# Nanobody substitutions against an Enterobacter adhesion domain

The target is a fimbrial-type adhesion domain-containing protein from Enterobacter.

Target sequence: MFWIVATVYTGFAFCLPVQAHDGTVYINGKINQRTCTVATDSQALLVKMGNVQRNQFTQVGDSSYYESFTINLENCQGSKQNMSISFEGAPDKSNPSLLALTPDAASATGIGIGIYNQDKTLIPMGKPSSTLTPAQASDTLAFIFFARYVSTVTDVTTGTANASTTFIVNYA

Starting nanobody (VHH), numbered sequentially along the chain: QLQLVESGGGLVQAGGSMRLSCAASGSISGYLMGWHRQAPGKQRELVAAIINDGAGYDDSVKGRFTISRDNTKNTVYLQMNSLKVEDTAVYYCARENLGYDPRMYWGQGTQVTVSS

All structures, and every verdict on whether a substitution strengthens, weakens or maintains binding, are computed rather than measured.

## CDR2 and the target strand around Tyr26

Round 1 puts tyrosine in place of Ile51 and isoleucine in place of Ala55, both in the binder's CDR2, and comes out behind in the prediction. Ile51 rests against target Tyr26 and Asn28, whereas tyrosine keeps only Asn28, and binder Leu46 now meets Tyr26. Position 55 grazes target Ala44 either way, and neither substitution can be blamed alone.

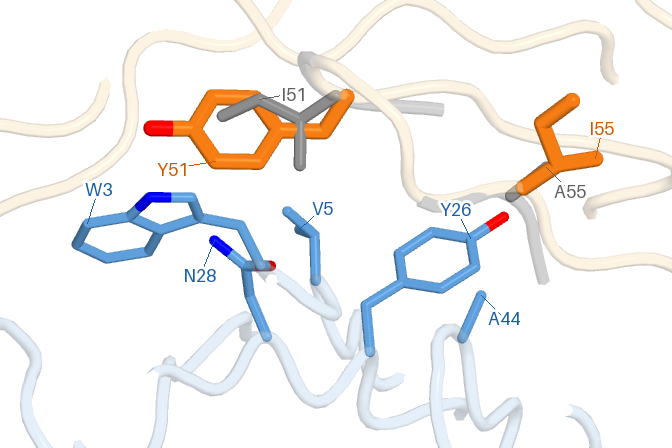
Tyrosine in place of Ile51 and isoleucine in place of Ala55, with old side chains gray, new ones orange and target residues, including Tyr26, Asn28 and Ala44, blue. In every panel, a dashed line is a polar contact in that particular model; the text follows the consensus of the predictions, so the two can differ.

Round 2, with arginine in place of Ile51, falls far behind the starting design. No reliable pose emerges, so the loss of isoleucine's nonpolar fit against target Tyr26 is only a possible cause.

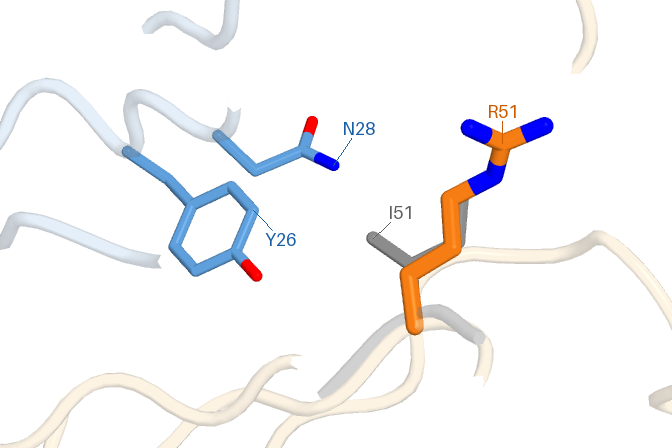
Arginine in place of Ile51, laid onto the earlier pose beside target Tyr26 and Asn28.

## CDR3 at the target loops, alongside CDR2

Round 3 combines glycine in place of Ala55 with alanine in place of Pro102 in CDR3, and the pair comes out behind. Binder Pro102 lies against target Ala90 and Pro103, but the variant cannot be placed with confidence. Both substitutions allow more backbone freedom, which may unsettle the loops.

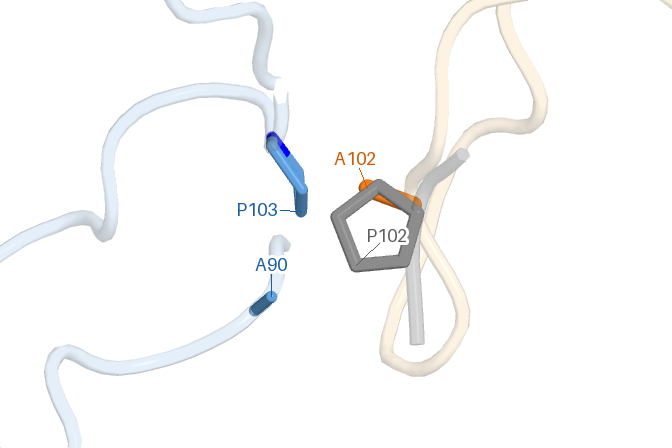
Alanine in place of Pro102, with target Ala90 and Pro103.

Round 4 puts leucine in place of Met104 in CDR3 and comes out ahead in the prediction, becoming the running best. Leucine keeps methionine's contact with target Thr102 and adds target Asp104. Its branched, less flexible side chain may sit more snugly on this loop.

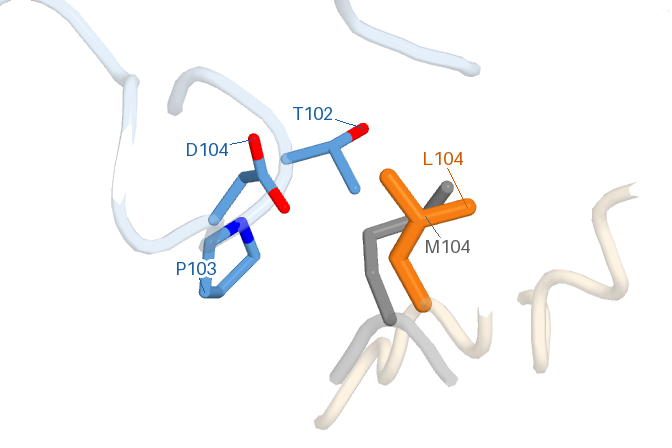
Leucine in place of Met104, with target Thr102, Pro103 and Asp104.

In round 5, arginine in place of Ile51, now alongside Leu104, finishes behind. Arginine touches target Tyr26 and forms a backbone hydrogen bond with it, plus a hydrogen bond to target Thr166. These gains apparently do not offset the lost contact with target Asn28 and the separation of binder Pro102 from target Ala90.

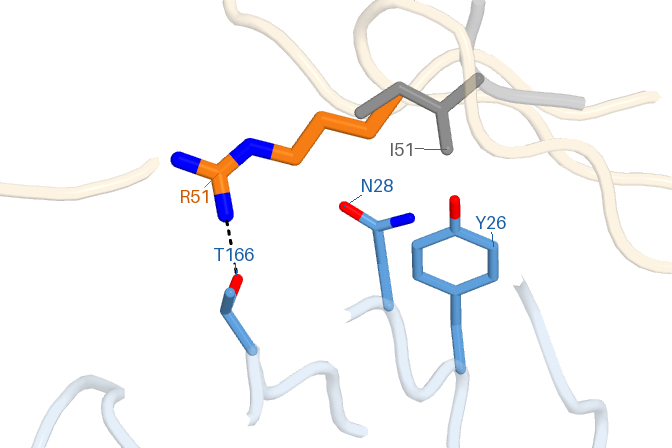
Arginine in place of Ile51, with target Tyr26, Asn28 and Thr166.

Round 6 introduces isoleucine in place of Leu98 and proline in place of Tyr100, both in CDR3. The prediction puts this pair ahead, and both join the running best. Where leucine only brushes target Ser164 and Thr166, isoleucine settles against Tyr26, Ser164, Thr165 and Thr166, suggesting that branching near the backbone suits this strand surface. Proline gives up tyrosine's hydrogen bond to target Glu88 and just skims Gly89 and Ala90, though it may stiffen CDR3. Their separate contributions are unknown.

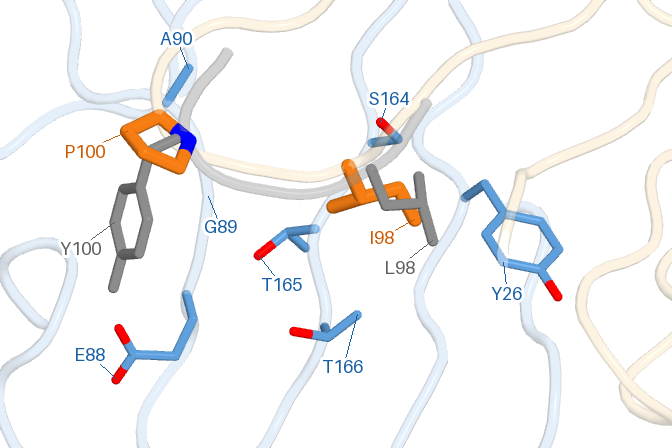
Isoleucine in place of Leu98 and proline in place of Tyr100, with target Tyr26, Glu88 to Ala90 and Ser164 to Thr166.

## Polar contacts of CDR2 and CDR3

With serine in place of Asp58 in CDR2, round 7 comes out far behind. Aspartate forms a salt bridge with target Lys48; neutral serine only grazes target Leu46, and the pose shifts. The charge pair probably helps hold the nanobody in position.

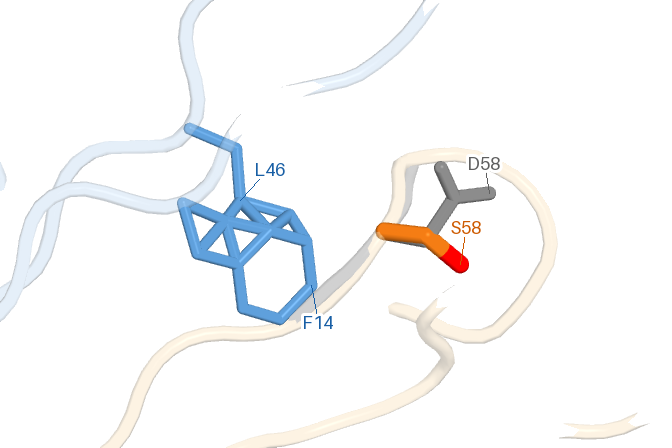
Serine in place of Asp58, with the old binder laid onto the new pose near target Phe14 and Leu46.

Round 8 puts asparagine in place of both Glu96 and Ile98 in CDR3 and lands far behind. Glu96 hydrogen-bonds to target Thr102 and Ser164, while Ile98 covers the adjoining strands. The variant has no dependable pose, but asparagine may be too short for the first role and too polar for the second.

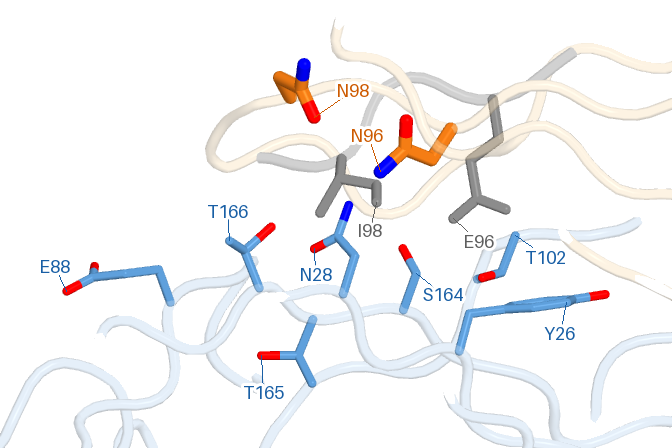
Asparagine in place of Glu96 and Ile98, with target Tyr26, Thr102 and Ser164 to Thr166.

Round 9 again puts arginine in place of Ile51 and comes out about level with the running best, which keeps isoleucine. Arginine loses target Asn28 but contacts Tyr26 and makes a backbone hydrogen bond to it. Its predicted cost evidently depends on the rest of the binder, and the remodelled CDR3 may make this position more forgiving.

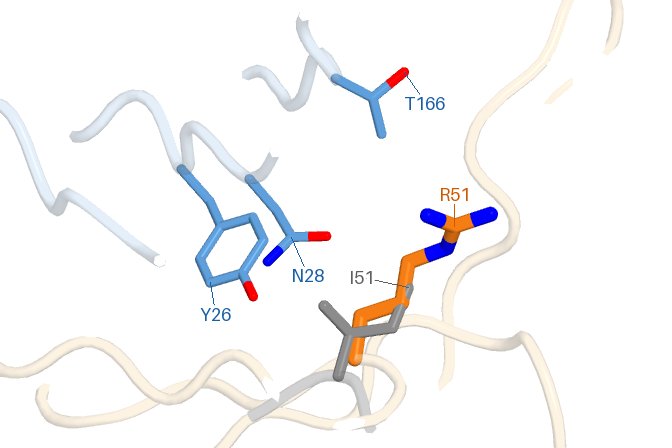
Arginine in place of Ile51, beside target Tyr26, Asn28 and Thr166.

## Loop backbones and neighbouring side chains

Leucine in place of Gly99 and glutamate in place of Pro100, both in CDR3, leave round 10 far behind in the prediction. Glycine's backbone hydrogen bond to the backbone of target Ala90 gives way to a leucine contact with Glu88. Glutamate finds no steady partner, binder Pro102 leaves target Ala90, and binder Glu45 approaches the like-charged target Asp22. A displaced loop could account for these changes.

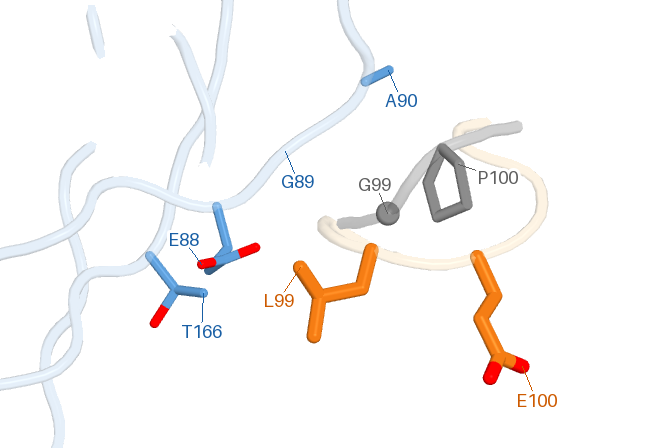
Leucine in place of Gly99 and glutamate in place of Pro100, with target Glu88, Gly89, Ala90 and Thr166.

Round 11 places valine in place of both Gly54 in CDR2 and Ile98 in CDR3, and comes out behind. Position 54 trades a backbone hydrogen bond to target Tyr26 for contacts with Gln43 and Ala44. Val98, one carbon smaller than isoleucine, keeps target Ser164 and Thr165 but misses Tyr26 and Thr166. Binder Leu46 also parts from target Thr24, and any of these losses may matter.

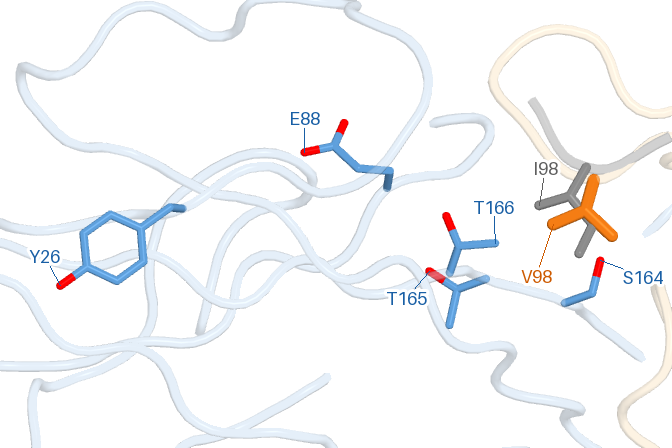
Valine in place of Ile98, with target Tyr26, Glu88 and Ser164 to Thr166.

Round 12 pairs valine in place of Ile98 with glycine in place of Pro102, and trails far behind. The variant's pose is uncertain. Glycine removes the ring that meets target Ala90 and Pro103 and may loosen CDR3, compounding valine's smaller reach.

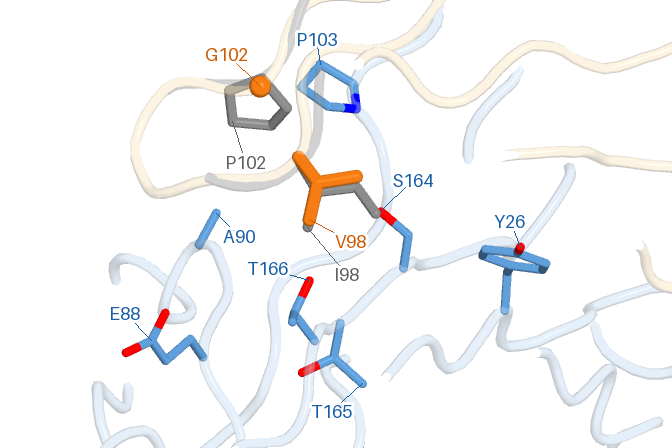
Valine in place of Ile98 and glycine in place of Pro102, with target Tyr26, Ala90, Pro103 and Ser164 to Thr166.

In round 13, histidine in place of Tyr57 in CDR2 and tyrosine in place of Leu104 in CDR3 come out behind. Position 57 skims target Leu46 before and after. Tyr104 retains target Thr102 but exchanges Asp104 for Pro103, so the bulky ring may fit less well, although its effect is not isolated.

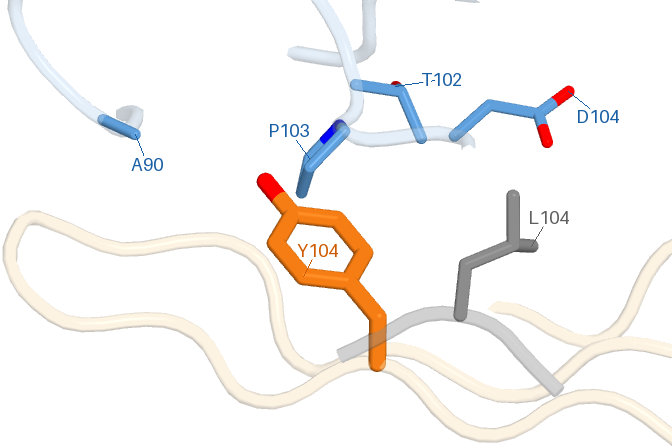
Tyrosine in place of Leu104, with target Ala90, Thr102, Pro103 and Asp104.

## The surfaces around target Tyr26 and Ala90

Round 14 brings aspartate in place of Leu32 in CDR1 and tyrosine in place of Pro102 in CDR3. The prediction sets it far behind, with no trustworthy pose. Leu32 lies against target Tyr26, where burying a charge would probably be costly, and tyrosine may be too large for proline's site by target Ala90 and Pro103.

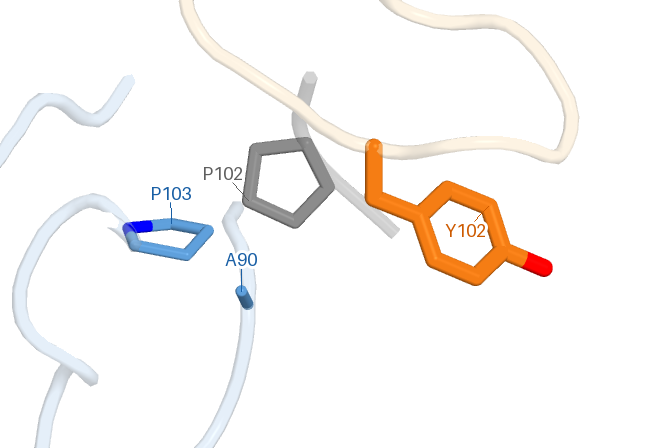
Tyrosine in place of Pro102, laid onto the earlier pose beside target Ala90 and Pro103.

With isoleucine in place of Ala55 and leucine in place of Gly99, round 15 comes out far behind. Position 55 still hardly reaches target Ala44. Leu99 meets target Glu88 and Gly89 but lacks the backbone bond to Ala90, and binder Ile98 loses target Thr165 and Thr166. Together with round 10, this suggests that a bulky side chain here disturbs neighbouring CDR3 contacts.

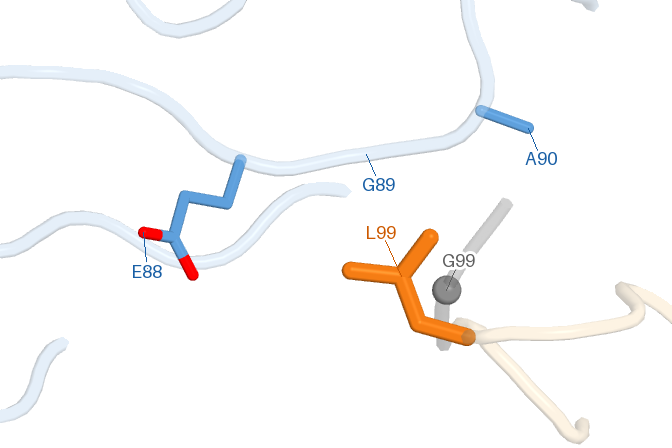
Leucine in place of Gly99, with target Glu88, Gly89 and Ala90.

Round 16 puts methionine in place of Ile51 and phenylalanine in place of Pro100, and finishes behind. Methionine keeps target Asn28 and reaches Thr166 but leaves Tyr26. Phenylalanine only brushes target Ala90, apparently offering little in return for proline's rigidity.

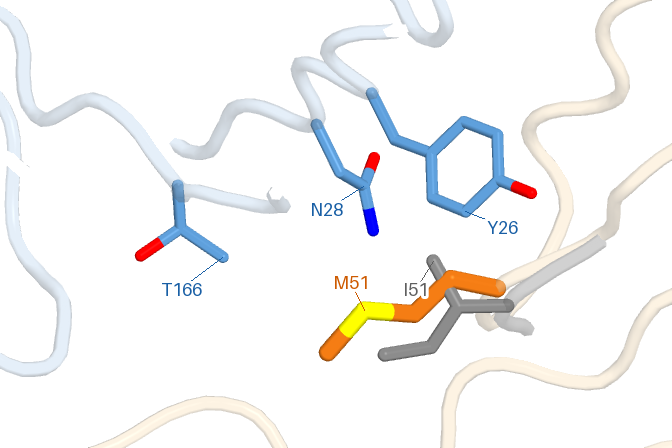
Methionine in place of Ile51, with target Tyr26, Asn28 and Thr166.

## The whole interface

The overall best is the round 6 design, with isoleucine in place of Leu98, proline in place of Tyr100 and leucine in place of Met104. It comes out far ahead of the start in the prediction, and its interface is modelled with moderate confidence.

Final sequence: QLQLVESGGGLVQAGGSMRLSCAASGSISGYLMGWHRQAPGKQRELVAAIINDGAGYDDSVKGRFTISRDNTKNTVYLQMNSLKVEDTAVYYCARENIGPDPRLYWGQGTQVTVSS

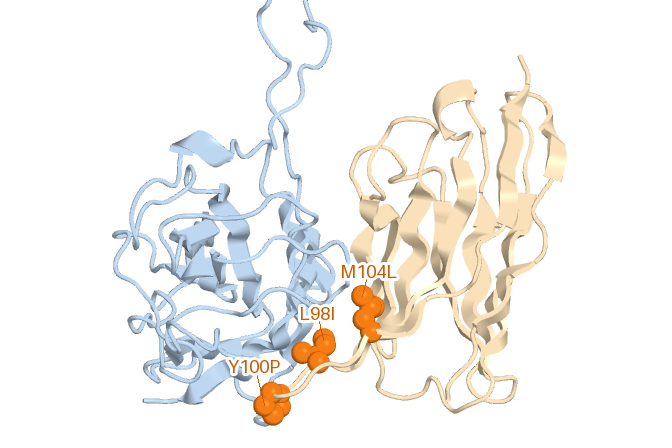
The final complex, with the target pale blue, the binder pale orange and side chains that differ from the start as orange spheres.

The predictions favor aliphatic side chains around target Tyr26, supplied by binder Leu32, Ala49, Ile51 and Ile98, with Ile98 also spanning target Ser164 to Thr166. At the target loops, they favor binder Pro102 against Ala90 and Pro103, and binder Leu104 and Trp106 against Asp104. Acidic residues provide the apparent polar anchors: binder Asp58 for target Lys48, and binder Glu96 for target Thr102 and Ser164. Binder Gly54 and Gly99 make backbone hydrogen bonds, and Pro100 is accommodated with little contact.

The clearest change to avoid is removing the charge of Asp58. On the evidence of paired substitutions, the predictions also disfavor adding bulk at either glycine, replacing Pro102, making position 98 smaller or polar, and putting a charge at position 32. Arginine at position 51 draws level at best despite its added hydrogen bonding, so isoleucine remains the favored choice there.